Engineer: The target is a bacterial cytokinin riboside 5'-monophosphate phosphoribohydrolase.

Target sequence: MSGIPSRPARICVYCGSNVGASPAFRDAAHALGEAMARRGITLVYGGGQVGLMGVVADAALAAGGEVIGVITDQLVGAEVAHRGLSALEVVPDMHQRKARFEQLSDGFIALPGGFGTVEEVVELLTWNQLGIVRKPVVLLDVERYWSHVFDWMDHAVSAGFVRHSHRMMAQRAHTADEALALALAPAPETPNKWLDRDTGQVPVIPGPATPRPGGA

Starting minibinder: GKVEPDITLELEKGLDNVLMLVIRKKGPFTREDILLVIKVLEEKIKKLKGKNRKFLIRVKEVVKAFLLQ

Co-folded model of the target and the binder:
Amino acid sequence: MSGIPSRPARICVYCGSNVGASPAFRDAAHALGEAMARRGITLVYGGGQVGLMGVVADAALAAGGEVIGVITDQLVGAEVAHRGLSALEVVPDMHQRKARFEQLSDGFIALPGGFGTVEEVVELLTWNQLGIVRKPVVLLDVERYWSHVFDWMDHAVSAGFVRHSHRMMAQRAHTADEALALALAPAPETPNKWLDRDTGQVPVIPGPATPRPGGA
Amino acid sequence: GKVEPDITLELEKGLDNVLMLVIRKKGPFTREDILLVIKVLEEKIKKLKGKNRKFLIRVKEVVKAFLLQ
Repeated sequence: MSGIPSRPARICVYCGSNVGASPAFRDAAHALGEAMARRGITLVYGGGQVGLMGVVADAALAAGGEVIGVITDQLVGAEVAHRGLSALEVVPDMHQRKARFEQLSDGFIALPGGFGTVEEVVELLTWNQLGIVRKPVVLLDVERYWSHVFDWMDHAVSAGFVRHSHRMMAQRAHTADEALALALAPAPETPNKWLDRDTGQVPVIPGPATPRPGGA
Repeated sequence: GKVEPDITLELEKGLDNVLMLVIRKKGPFTREDILLVIKVLEEKIKKLKGKNRKFLIRVKEVVKAFLLQ
């Protein structure tokens, strides 16, 4: 009895339902979908044809890749459910949809997007911080789209709300190949947010801003 | 359904015991696939009540809409 390899890697892509203002956003989505297909990586995404969602899915399918969509029954019309997918999962609400993205996927890449994309990224970062999951989260930083979000995370560390080790769970890539390499690697090692409670020590939440060095 | 190599259909419990439907297939859905899924959904709907029944009825309508393509 020979072992059959486990299933291909599955990477969830979060992205906008619009294409955005720059052709670079569409170009990055196309490159990512094509690269996933050529590497035999299954694309997991929202299941729609609109915006960058359609661009990444169509690119993957055109290059012979496997694509799994997860959509709510209510969004089939609004996101124009893609009919050419390898699999379609229909769920009854957004909470189930987001849970299903995590359950299906080995790692996560965010293309540019609006509030929903940011919410999905931050939810996954929080789940990693709490030890609920341990999967890589990569932001594909097209034209510095994610720079202000990274700046906010760095500020949250200096302000004492996020540990540096937890902030480093949000990884940055600049190309499809870089993003895929990071998303297929093991997640960065971090302590659980609550780890120190069992030792009897006061938990160290990432500290307040470093005091200025100095003066008398 | 019992179409292992081409199509699978599973009911799963999600958050708060809310039912979700998972339909998987290698490759695009054919008309034969869609008709099979509708038949299996109709069988499962008979065994359900309440919100889960209403959800599967809505899913059946979504799947039937693919026949118009």

Analyst: Every structure and binding outcome here is computed by a prediction model, not measured.

Engineer: Does L to V at position 21 compromise recognition of the target?

Analyst: No, predicted recognition improves greatly. The starting binder has no reliable placement, whereas this mutant docks with V21, in its third strand, hydrogen-bonded backbone to backbone with target V90. Valine favors strands, which may help the pairing. This becomes the parent sequence.

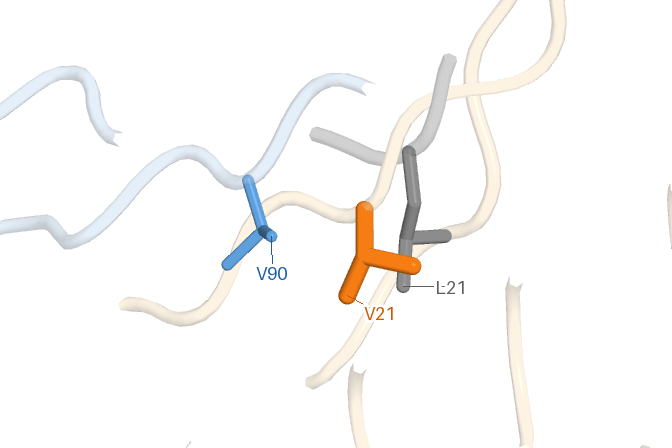
L to V at position 21 beside target V90, with the old side chain gray, the new one orange and target residues blue. The close-ups each come from a single predicted structure, whose polar contacts are dashed; only those that persist from model to model count as bonds in the text.

Engineer: Assess whether V to R at position 21, with F to M at position 66, damages binding.

Analyst: It does; predicted binding suffers badly. In the parent, V21 pairs with target V90, and second-helix F66 rests against target A81, R83 and L88. The mutant has no dependable pose, and either edit could be responsible.

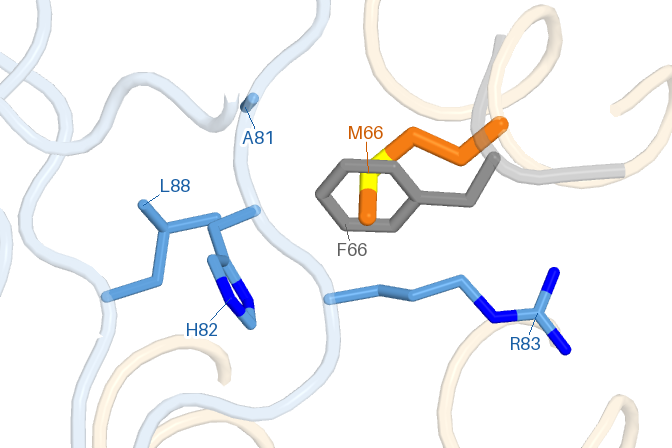
F to M at position 66, overlaid on the parent's pose, with target A81, R83 and L88.

Engineer: Would ordering R to M at position 58 give me a better binder?

Analyst: No, a worse one is predicted. This second-helix residue still touches target D73, but neutral methionine cannot keep arginine's salt bridge to it. Binder F55 also loses contact with that aspartate, though neither loss is necessarily the cause.

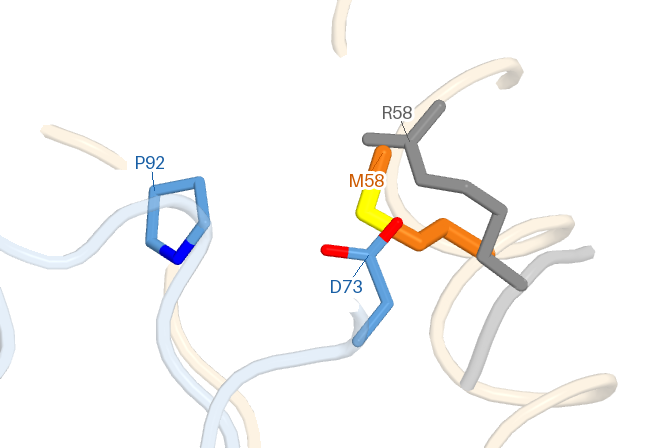
R to M at position 58, with target D73 and P92.

Engineer: Should I expect G to F at position 14, plus F to L at position 55, to leave binding intact or change it?

Analyst: Expect a large change for the worse. Binder G14 only grazes target Q96, while F55, in the second helix, covers target D73, V90, V91 and P92. The mutant does not dock convincingly, perhaps from added bulk at 14, reduced coverage at 55, or both.

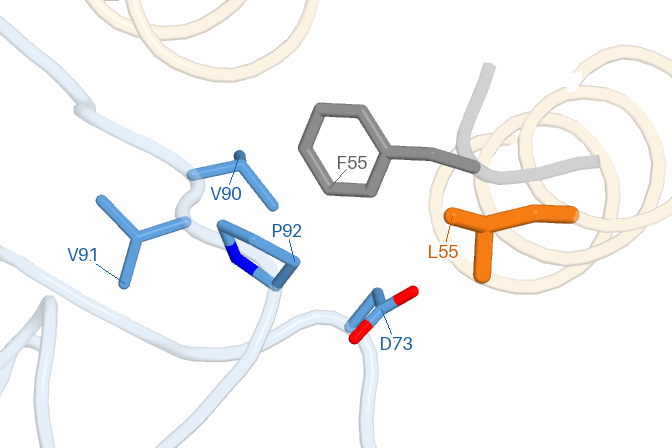
F to L at position 55, overlaid on the parent's pose, with target D73, V90, V91 and P92.

Engineer: What happens to affinity with V to S at position 21 and F to L at position 66?

Analyst: Predicted affinity falls sharply, and no trustworthy pose remains. Serine may support the pairing with target V90 less well, and leucine may fit poorly against target A81, R83 and L88, but the effects cannot be separated.

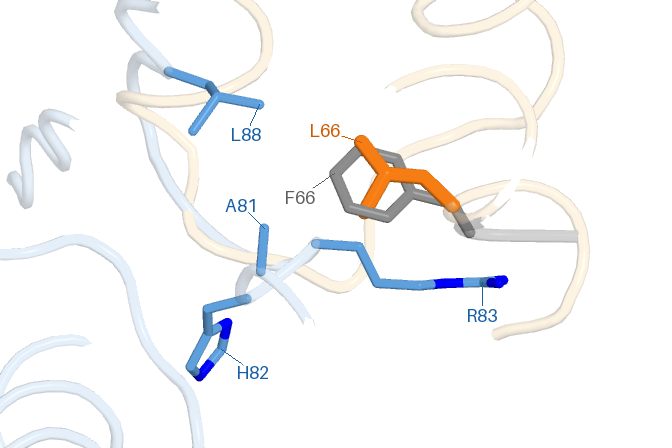
F to L at position 66, overlaid on the parent's pose, with target A81, R83 and L88.

Engineer: Say whether L to K at position 15 raises binding.

Analyst: It doesn't; it lowers predicted binding. This second-strand residue keeps its backbone hydrogen bond to target Q96 and its contact with A99, but no longer lies against H95. That target helix seems to prefer leucine's branched, nonpolar surface.

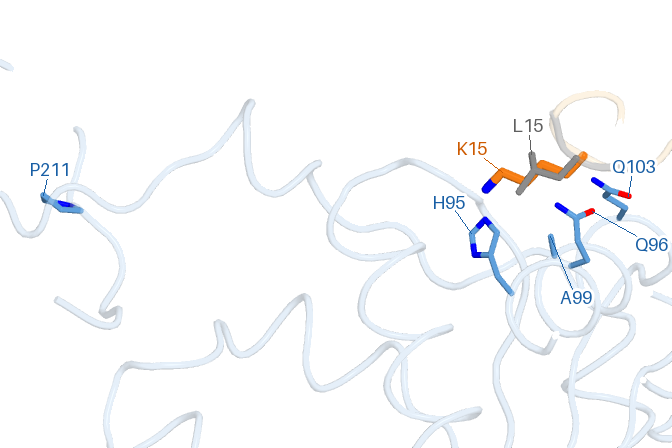
L to K at position 15, with target H95, Q96 and A99.

Engineer: Does M to Y at position 20, with F to V at position 55, compromise recognition?

Analyst: Yes, modelled recognition is severely compromised. Binder Y20, in the third strand, gains a hydrogen bond to target R100 but loses methionine's contact with E89. The small valine at 55 reaches only target P92. New contacts elsewhere, such as binder V62 against target V90, evidently don't compensate, and neither edit can be blamed alone.

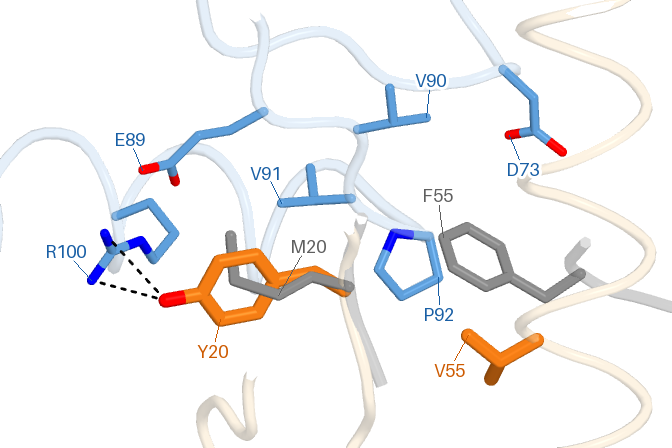
M to Y at position 20 and F to V at position 55, with target D73, E89, V90, V91, P92 and R100.

Engineer: Assess whether K to E at position 25 damages binding.

Analyst: It does; computed binding suffers greatly, and the placement becomes uncertain. Binder K25 pairs with target S86 through backbone atoms, which glutamate also has, so that contact doesn't explain the loss. The charge reversal may be responsible.

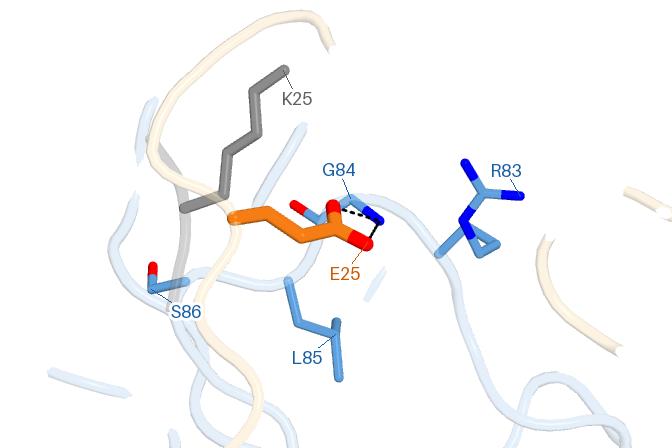
K to E at position 25, with target R83, G84, L85 and S86.

Engineer: Would ordering I to W at position 23, with V to R at position 59, give me a better binder?

Analyst: No, a far worse one is predicted, with no settled docking. Binder I23 pairs with the backbone of target L88, and binder V59 sits against target V90. A bulky ring could disturb the pairing, or a charge could spoil the nonpolar contact.

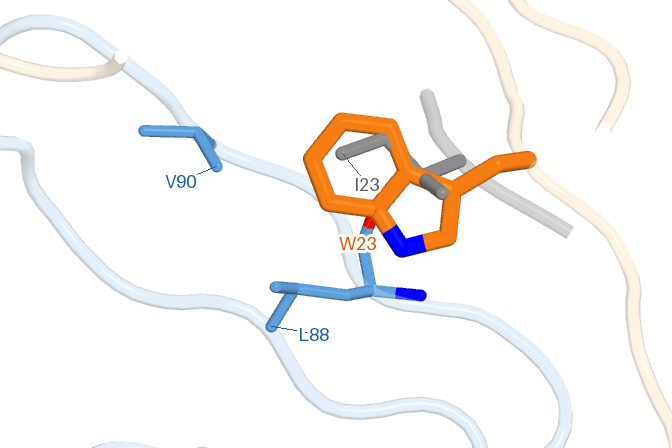
I to W at position 23, overlaid on the parent's pose, with target L88 and V90.

Engineer: Should I expect M to W at position 20 to leave binding intact, or change it?

Analyst: Expect a change for the worse. Tryptophan keeps contact with target V91 and R100, reaches Q103 and hydrogen-bonds to Q96, but gives up E89. Binder F66 also loses target A81, so the large ring may shift the overall fit.

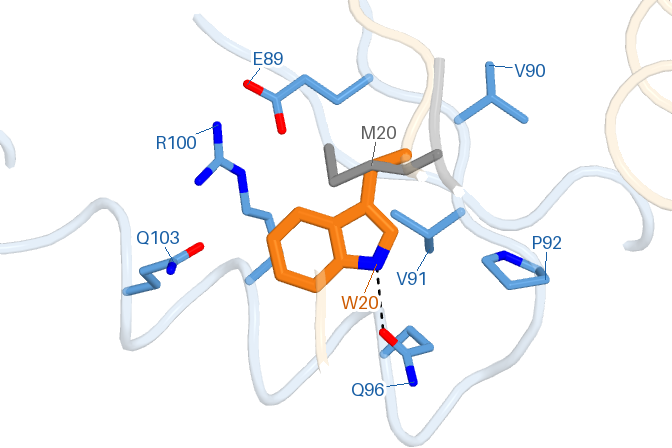
M to W at position 20, with target E89, V91, Q96, R100 and Q103.

Engineer: What happens to affinity when F to E at position 66 is introduced?

Analyst: Predicted affinity falls. Glutamate touches target V76 and A81 and hydrogen-bonds to the backbone of G77 and A81, but loses the ring's packing against R83 and L88. Binder F29 and L67 now meet target L88, yet a nonpolar side chain at 66 still seems preferable.

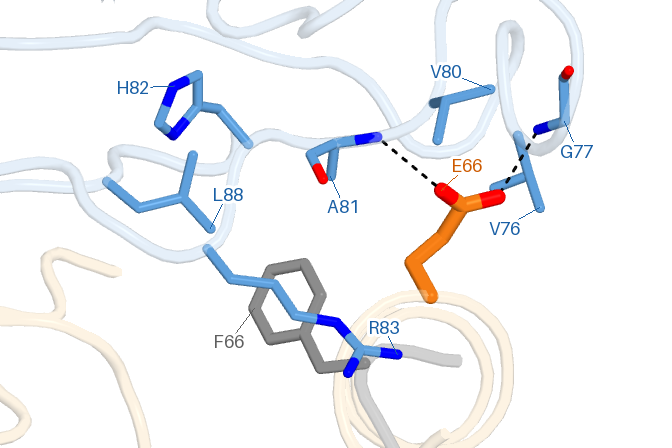
F to E at position 66, with target V76, G77, A81, R83 and L88.

Engineer: Say whether M to K at position 20 raises binding.

Analyst: It doesn't; predicted binding drops steeply. Lysine still touches target V91 and R100, but brings a positive charge near that arginine, probably causing repulsion. Like tyrosine and tryptophan, it also loses target E89.

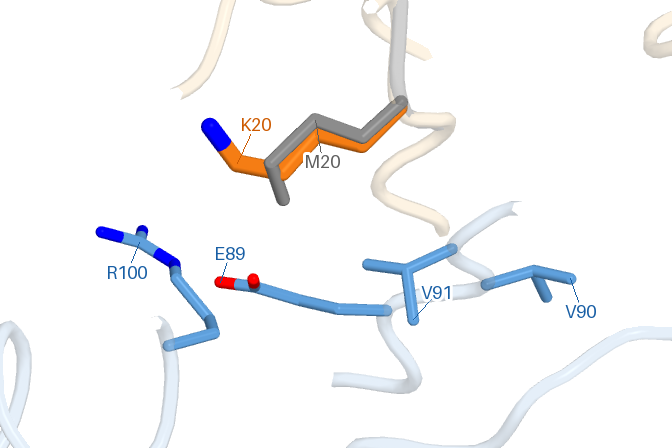
M to K at position 20, with target E89, V91 and R100.

Engineer: Does F to W at position 55 compromise recognition?

Analyst: Yes, predicted recognition is badly compromised. Tryptophan touches the same target residues as phenylalanine, but elsewhere binder L15 trades target A99 for Q96, binder V18 loses target Q96, and binder M20 loses target E89. The larger ring may push the binder's strands out of position.

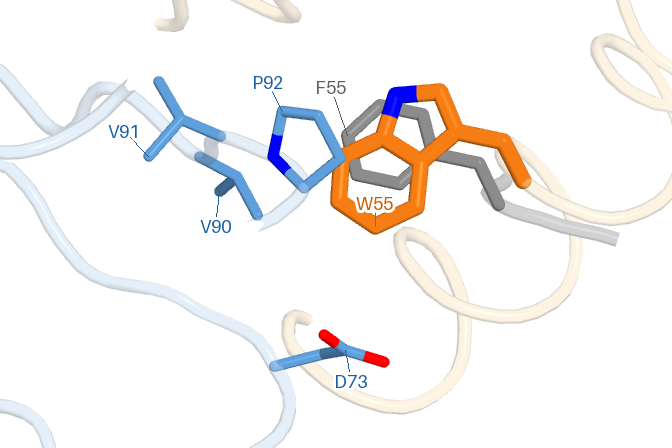
F to W at position 55, with target D73, V90, V91 and P92.

Engineer: Assess whether R to D at position 58 damages binding.

Analyst: It doesn't; predicted binding is about stable, and the parent sequence keeps arginine. Aspartate still touches target D73, but replaces the salt bridge with neighboring like charges. The bridge therefore looks dispensable, and these contacts don't explain why methionine fares worse.

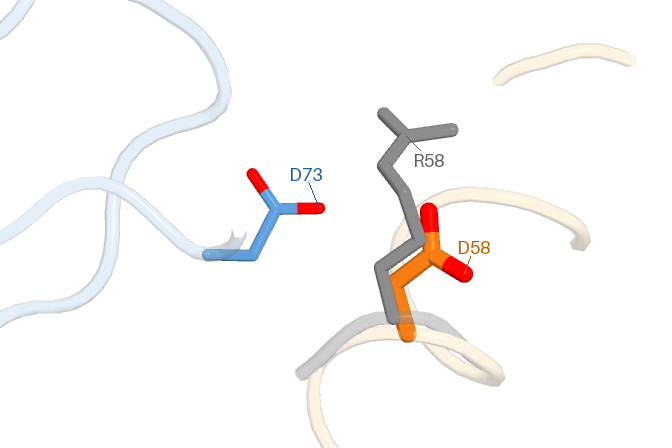
R to D at position 58, with target D73.

Engineer: Would ordering E to R at position 61 give me a better binder than I have now?

Analyst: Yes, a better one is predicted. Neither residue at this second-helix position touches the target steadily, and binder F55 loses target D73, so the contacts don't account for the gain. An effect on helix stability or overall charge is possible. The edit joins the parent sequence.

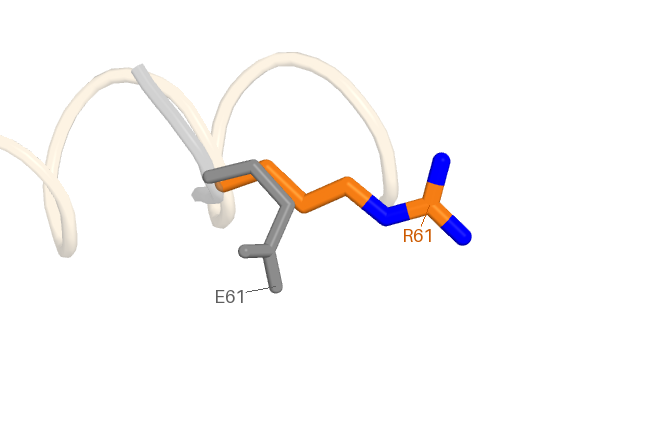
E to R at position 61, with no target residue near enough to draw.

Engineer: Should I expect F to W at position 29, with F to M at position 66, to leave binding intact or change it?

Analyst: Expect a change for the better. Binder W29, in a loop, keeps the backbone pairing and packing with target R83, while adding contact with L88 and a hydrogen bond to the backbone of L85. Binder M66 retains target A81 and R83 but releases L88, so the edits may complement each other. Elsewhere, binder I34 meets target R83, binder V62 meets target V90, and binder R58 hydrogen-bonds to the backbone of target P92. Neither edit earns sole credit, and both enter the parent sequence.

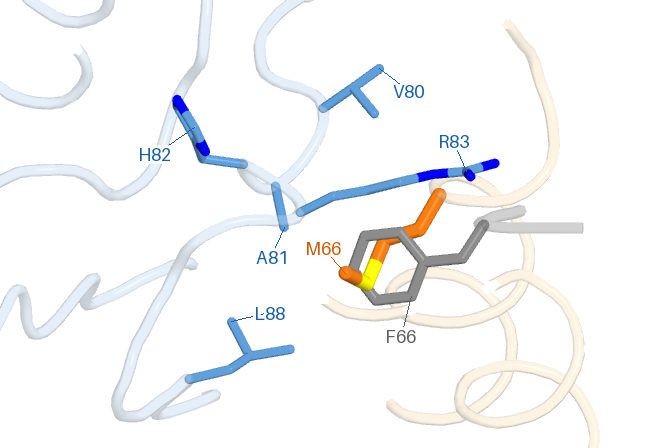
F to M at position 66, with target A81, R83 and L88.

Engineer: What happens to affinity with Q to N at position 69?

Analyst: Predicted affinity holds about steady. The binder's terminal glutamine leans on target R83, while the shorter asparagine only brushes target Q49, V80 and R83, suggesting this contact matters little. Glutamine stays.

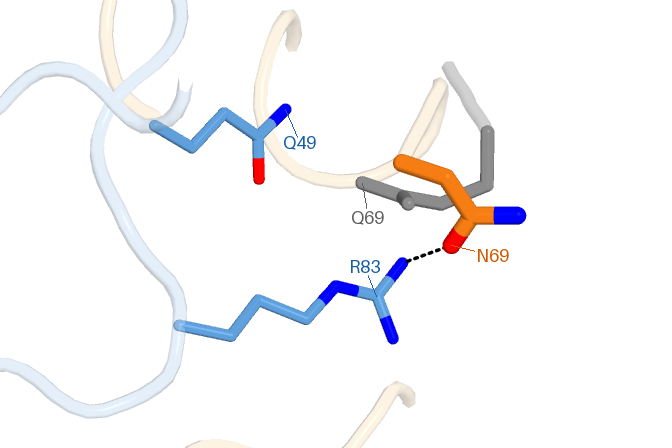
Q to N at position 69, with target Q49 and R83.

Engineer: Which design ranks best overall?

Analyst: The one combining L to V at position 21, F to W at position 29, E to R at position 61 and F to M at position 66. It has a confidently modelled interface and is predicted to bind far better than the start.

Its sequence: GKVEPDITLELEKGLDNVLMVVIRKKGPWTREDILLVIKVLEEKIKKLKGKNRKFLIRVKRVVKAMLLQ

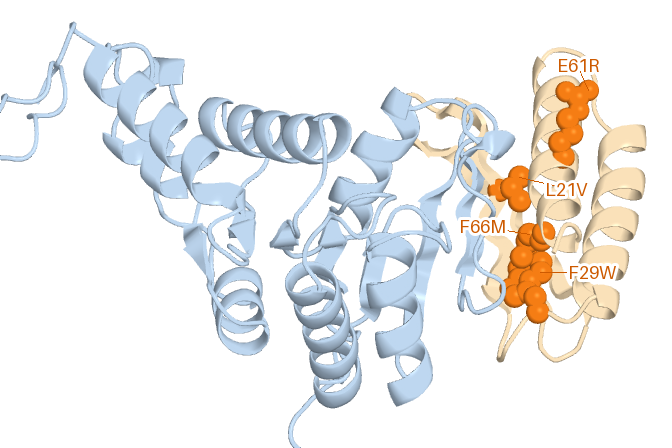
The final complex, with the target pale blue, the binder pale orange and side chains that differ from the start as orange spheres.

Engineer: What does this target want from a binder?

Analyst: The predictions favor a strand that pairs binder V21, I23 and K25 with the backbone of target V90, L88 and S86, with valine much preferred to leucine at 21. Around it, they favor nonpolar side chains of fitting size: leucine at 15 against target H95 and A99, methionine at 20 across target E89, V91 and R100, phenylalanine at 55 over target V90 to P92, and valines at 59 and 62 against target V90. Tryptophan at 29 and methionine at 66 together suit the target's R83 loop. Arginine beats glutamate at 61 without steady contact, and 58 accepts arginine or aspartate better than methionine.

They disfavor lysine at 15 or 20, glutamate at 25 or 66, and tryptophan at 20 or 55, even where the bigger ring adds contacts.